Engineer: The target is an AAA domain-containing protein from Gammaproteobacteria: MITTIFATKSSTKTSMAVSTAIYLKNKGVDVLLCDLDSQKSAVIWMEYRDSDPTLVSVPTVEKSGPTVYSSLKELSSKYDHLICDCGGKNDVSGRYALLVSDVVIIPVFPSNISLMTLNQSLRSIEEAKVQNEKLKAIIVLTGVNSNPRIKDTDEAREAITDLISKYDYVSLARGFITTRKIWADISCTGQGVTETSNEKAVSQFIELMNEVLI

The starting nanobody is: QVKLEESGGGLVQAGGSLRLSCAASERLSRLNDMAWFRQAPGAEREFVAVIYWTEKKMYYADSVKGRFTISRDNAKVTVYLQMNNLKREDTAVYFCAVVYLGGGDLSGMEVAYWGQGTQVTVSS

This is the structural model for those sequences.
Amino acid sequence: MITTIFATKSSTKTSMAVSTAIYLKNKGVDVLLCDLDSQKSAVIWMEYRDSDPTLVSVPTVEKSGPTVYSSLKELSSKYDHLICDCGGKNDVSGRYALLVSDVVIIPVFPSNISLMTLNQSLRSIEEAKVQNEKLKAIIVLTGVNSNPRIKDTDEAREAITDLISKYDYVSLARGFITTRKIWADISCTGQGVTETSNEKAVSQFIELMNEVLI
Amino acid sequence: QVKLEESGGGLVQAGGSLRLSCAASERLSRLNDMAWFRQAPGAEREFVAVIYWTEKKMYYADSVKGRFTISRDNAKVTVYLQMNNLKREDTAVYFCAVVYLGGGDLSGMEVAYWGQGTQVTVSS
């Protein structure tokens, strides 16, 4: 199984990828975290993690360039699940990852949604779908405001639903991630969100994982 | 709404065995961790056992360890509790549950959905 986190902005992407890999590892899955981003944020996160002996180690590799396709395909025979953290705009490594992925997760902010940026991501997925017929894309709302009087989430859901209606392999997840300080805090400790005491963030993330990890 | 339906409860003599089953509705993902809890009359509901959706890890309450075995069939979205060497202290209503659990241990476990329960009565 290959799951790729694919987004134009890196900070939410990397925290989701790292937390997914850590969650799978703690469930007993033989997981590999693949850092495909030139900034190496996932590798740096795992270096902080490895300094804490109370935290279980998660195998992590760097991959880039045209060899990503063959490397991920080979590694997928050695691990139960690959979690790929892709770079931002114009990332060639991310496009190669889409050619082998089972699922691509696209985190988007409802308050900062750019339909042009989301369209660019969907075009990359459409191109990959021609060669990778199993590929499914799931859009996940992140940075959702917990205040029910703020309607940007409902507006984003409507806009995204209209945009993706022409794709039978793209869906909008019912699960979402609200804005919480904990998502910034874990980058400093090397933790995943499920290793924290924030019960609401943990249950919200697990509910999302149960929807998207198929 | 997720629906959990327990079965297999009943009356059994001390030292006997019983197998509980819990079927989840068709809308429950196979990726949910599942647990058993029990509640004796006049007592608080207590943890019995949990199995991860990966089937690679199981945890048991000390009072049942070595006597009870939790298992699951992910194709049927069903969890089982095999109860051997039953004691009068095992008399309770047994509840199936879907739980949120980060992994590694039982800390921070929260129940997402409860079953309606099935009665187990152990006679001497």

How does it sit?

Analyst: Every structure and binding effect here is a computer prediction, not a measurement. Numbering runs sequentially along each chain. CDR1 meets target Asn210 and Leu213, CDR2 covers target Tyr23, Leu24, Lys27 and Gly28, and CDR3 lays Tyr100 against the target helix bearing Ile206. Binder Asp33 forms a salt bridge with target Lys27.

Engineer: What about L101Q+G103W? Leu101's backbone hydrogen-bonds to target Lys27, and Gly103 grazes target Asn26 and Lys27.

Analyst: The variant ranks far worse and has no reliable pose. Tryptophan may crowd the loop, but either change could be responsible.

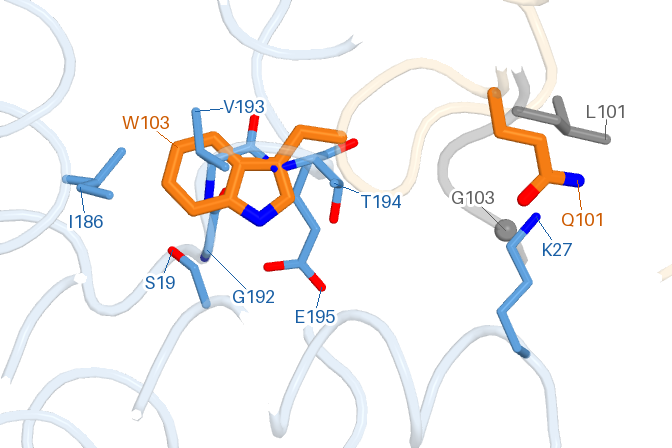
L101Q+G103W is overlaid on the earlier pose, with old side chains gray, new ones orange, and target residues including Lys27 and Thr194 blue. Each close-up shows one of several predicted models, with close polar atoms joined by dashes; some don't hold up in repeat predictions, and the text doesn't count them.

Engineer: And Y52L? Tyr52 rests against target Lys27.

Analyst: It is predicted to bind more tightly and becomes the incumbent. Leucine keeps that contact, while a hydrogen bond to target Asn26's backbone passes from binder Gly104 to Lys57. The loops may settle differently without tyrosine.

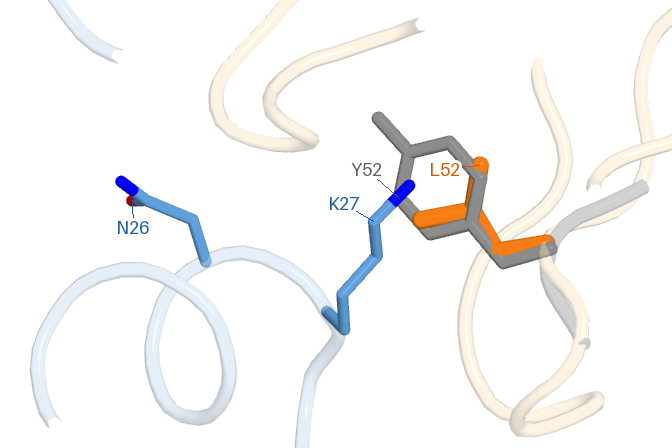
Y52L is shown beside target Asn26 and Lys27.

Engineer: What does G104T do? Gly104 now only brushes target Asn26.

Analyst: The predicted effect is negative, although threonine packs against Asn26 and binder Glu110 gains a hydrogen bond to target Ser203. Glycine's flexibility may matter more.

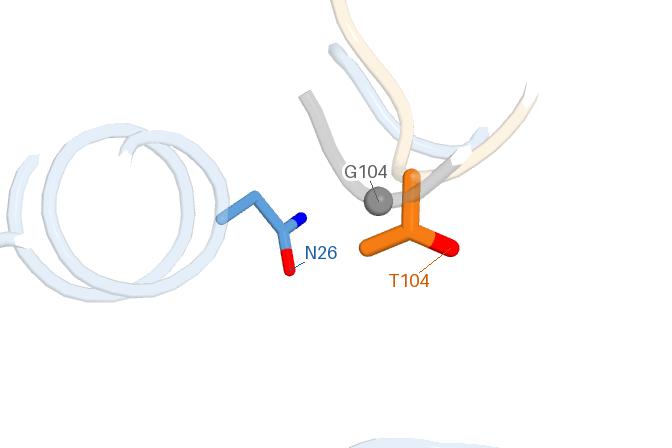
G104T is shown beside target Asn26.

Engineer: How about L31M? Leu31 lies against target Asn210 and Leu213.

Analyst: It is predicted to be very damaging in this design. No dependable pose emerges, so contacts cannot explain why.

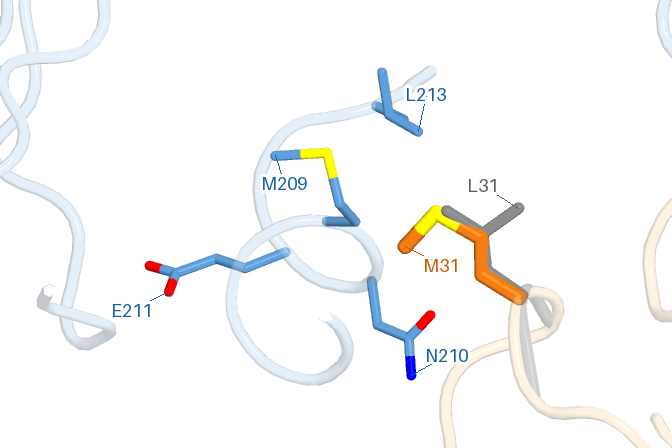
L31M is overlaid on the earlier pose near target Met209, Asn210 and Leu213.

Engineer: And N32R, where asparagine hydrogen-bonds to target Asn210?

Analyst: The variant is predicted to bind far more weakly, and its placement is uncertain. Arginine may be too long for this spot.

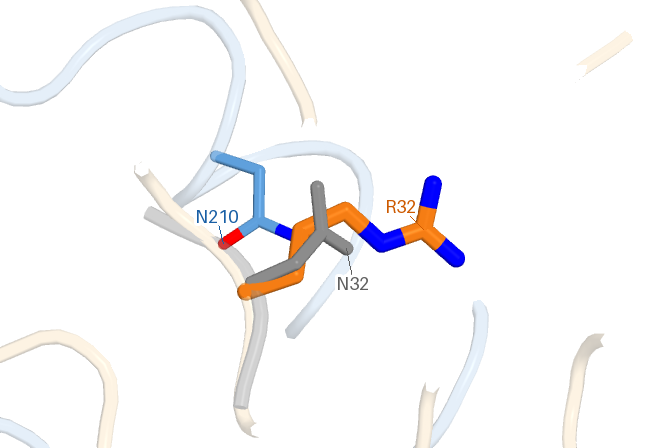
N32R is overlaid on the earlier pose near target Asn210.

Engineer: What about Y100L? Tyr100 covers target Ser203, Ile206 and Glu207, hydrogen-bonding to the glutamate.

Analyst: It ranks far worse, without a trustworthy pose. Leucine lacks both the broad ring and the hydroxyl, which probably anchor CDR3 on this helix.

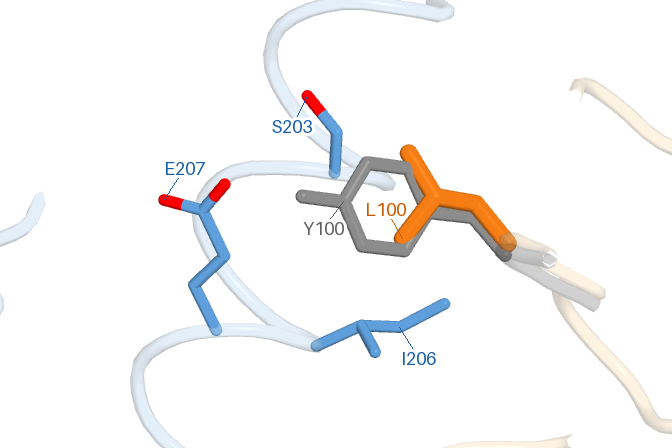
Y100L is overlaid on the earlier pose near target Ser203, Ile206 and Glu207.

Engineer: Take L31M+K56T+G104T. Leu31 contacts target Asn210 and Leu213, Lys56 touches target Gly28 and pairs with Asp80, and Gly104 skims target Asn26.

Analyst: The predicted effect is strongly negative, with no clear placement. L31M and G104T each rank worse alone, so this says little about K56T.

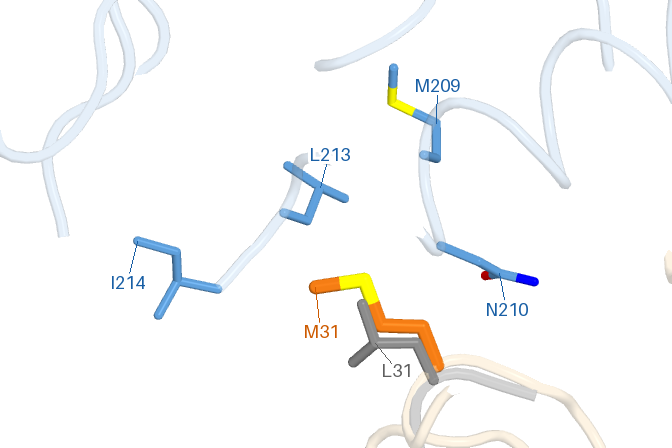
L31M from this combination is overlaid on the earlier pose near target Asn210 and Leu213.

Engineer: And S29G+L52F+E110S? Ser29 hydrogen-bonds to target Asn210's backbone, Leu52 meets target Lys27, and Glu110 presses against target Glu199.

Analyst: Together they are predicted to improve binding, and all are carried forward. Gly29 only grazes Asn210, Phe52 stays against Lys27, and Ser110 has no steady contact. Binder Gly102's backbone gains a hydrogen bond to target Thr194. Relieving repulsion between the glutamates may help, but no change is isolated.

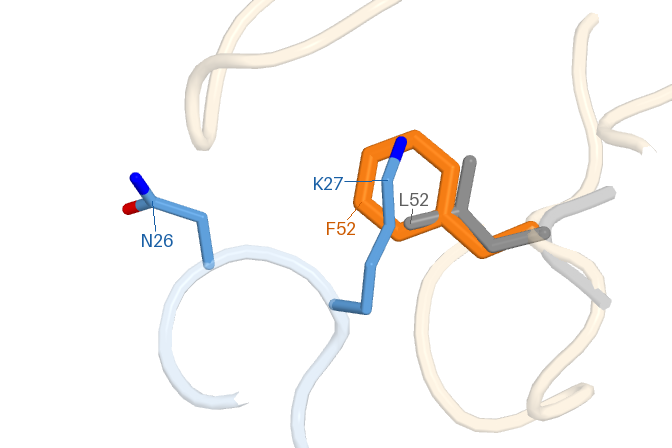
L52F is shown beside target Asn26 and Lys27.

Engineer: What of G104F? Gly104 still brushes target Asn26.

Analyst: It is predicted to impair binding. The ring hardly engages Asn26, though binder Gly102's backbone gains a hydrogen bond there. As with threonine, lost flexibility is a plausible cost.

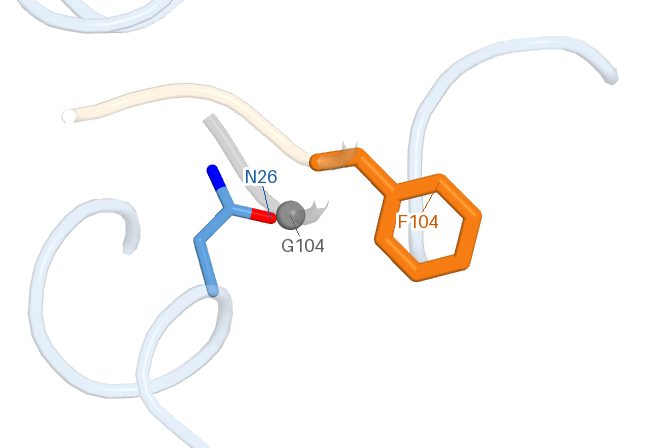
G104F is shown beside target Asn26.

Engineer: How does N32A+L101I+G102P fare? Asn32 hydrogen-bonds to target Asn210, and the backbones of Leu101 and Gly102 to target Lys27 and Thr194, respectively.

Analyst: It ranks far worse and cannot be placed reliably. Proline might distort CDR3, but the changes cannot be separated.

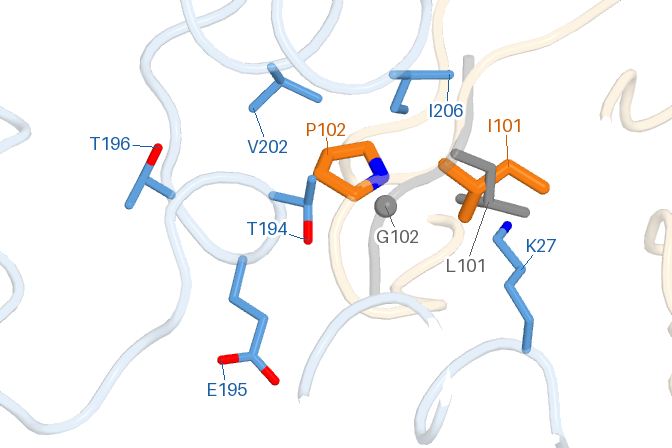
L101I and G102P are overlaid on the earlier pose near target Lys27 and Thr194.

Engineer: And L31I? Leu31 touches target Asn210 and Leu213, and its backbone hydrogen-bonds to Asn210.

Analyst: It is predicted to be tolerated, ranking about the same, so the incumbent stays. Isoleucine keeps the Asn210 contacts and swaps Leu213 for target Tyr23, apparently an even trade.

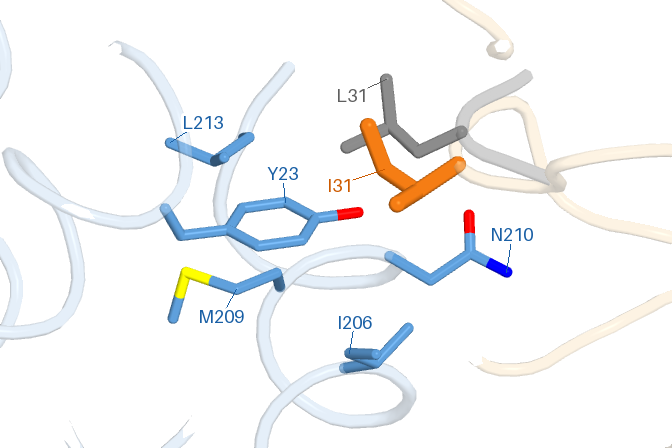
L31I is shown among target Tyr23, Asn210 and Leu213.

Engineer: What about Y100E? Tyr100 still spans target Ser203, Ile206 and Glu207.

Analyst: The variant is predicted to bind much more weakly. The pose shifts, and glutamate touches only Ser203, with a hydrogen bond. Losing the ring probably hurts again, and Glu207 may repel the new charge.

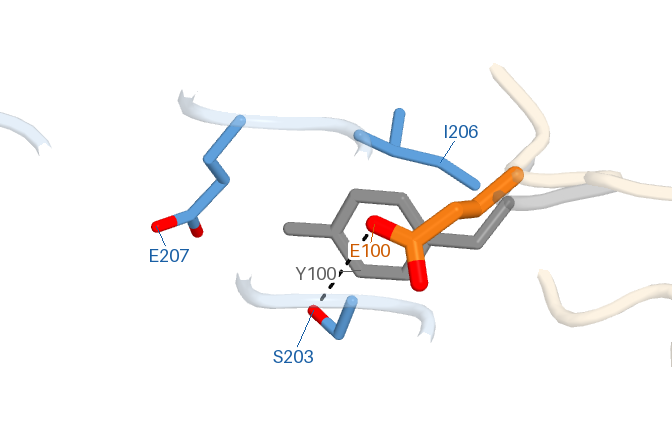
Y100E is shown with target Ser203, Ile206 and Glu207.

Engineer: And R30L+L101F? Arg30 hydrogen-bonds to target Ile214's backbone, and Leu101's backbone to target Lys27.

Analyst: The pair ranks worse. Leu30 makes no lasting contact, Phe101 keeps its bond, and binder Gly102 loses its bond to target Thr194. Either lost bond could contribute.

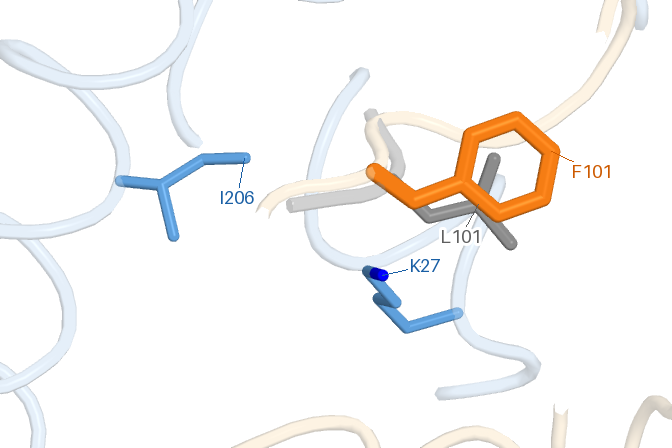
L101F is shown with target Lys27 and Ile206.

Engineer: What does L31M do in the present incumbent, where Leu31 meets target Asn210 and Leu213?

Analyst: Here it is predicted to be advantageous and is kept. Methionine retains those contacts, including the backbone hydrogen bond, and reaches target Tyr23 and Met209, plausibly filling a hydrophobic patch. The same change ranks far worse without S29G+L52F+E110S, so its value depends on at least one of those changes.

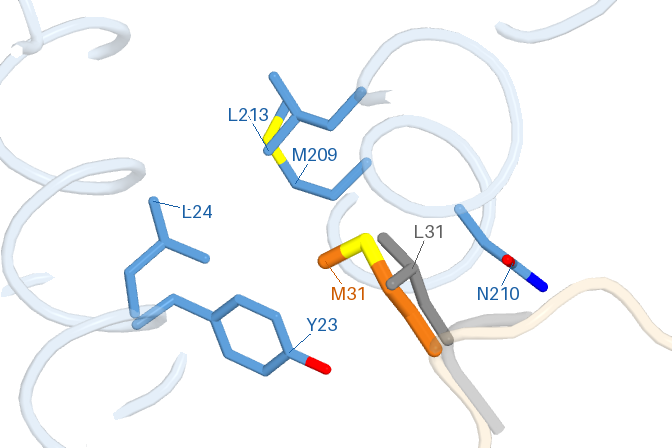
L31M is shown among target Tyr23, Met209, Asn210 and Leu213.

Engineer: And N32S+G103R? Asn32 now only grazes target Asn210, while Gly103 skims target Asn26, Lys27 and Thr194.

Analyst: The predicted effect is positive, and both are kept. Ser32 hydrogen-bonds to Asn210, and Arg103 lies against target Glu195, hydrogen-bonding to its backbone. Serine's compactness, arginine's reach or both could account for the gain.

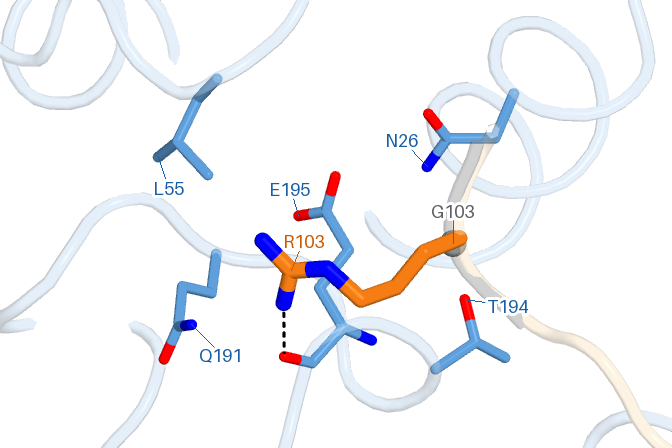
G103R is shown near target Asn26, Thr194 and Glu195.

Engineer: Which design is best overall?

Analyst: S29G+L31M+N32S+Y52F+G103R+E110S ranks far better than the start and has a confidently predicted interface. Its sequence is: QVKLEESGGGLVQAGGSLRLSCAASERLGRMSDMAWFRQAPGAEREFVAVIFWTEKKMYYADSVKGRFTISRDNAKVTVYLQMNNLKREDTAVYFCAVVYLGRGDLSGMSVAYWGQGTQVTVSS

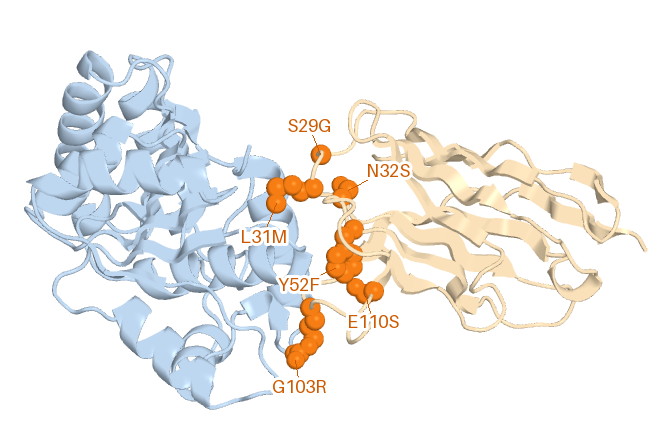
The final complex shows the target in pale blue, the binder in pale orange, and changed side chains as orange spheres.

Engineer: What does this target want from a binder?

Analyst: The predictions favor tyrosine at binder position 100, spanning target Ser203, Ile206 and Glu207. Near target Asn210, they favor a hydrophobic residue at binder 31, with methionine best only in the right surroundings, and a small polar one at 32.

Target Lys27 is surrounded by binder Asp33's negative charge, a nonpolar side chain at 52, Trp53, Thr54 and Leu101's backbone, although no variant tests positions 33, 53 or 54. Binder Arg103 and an uncharged 110 are favored within combinations, and Arg30 seems worth keeping for its bond to the target's terminal residue.

The predictions argue against leucine or glutamate at binder 100, arginine at 32, and threonine or phenylalanine in place of Gly104, even when new contacts appear.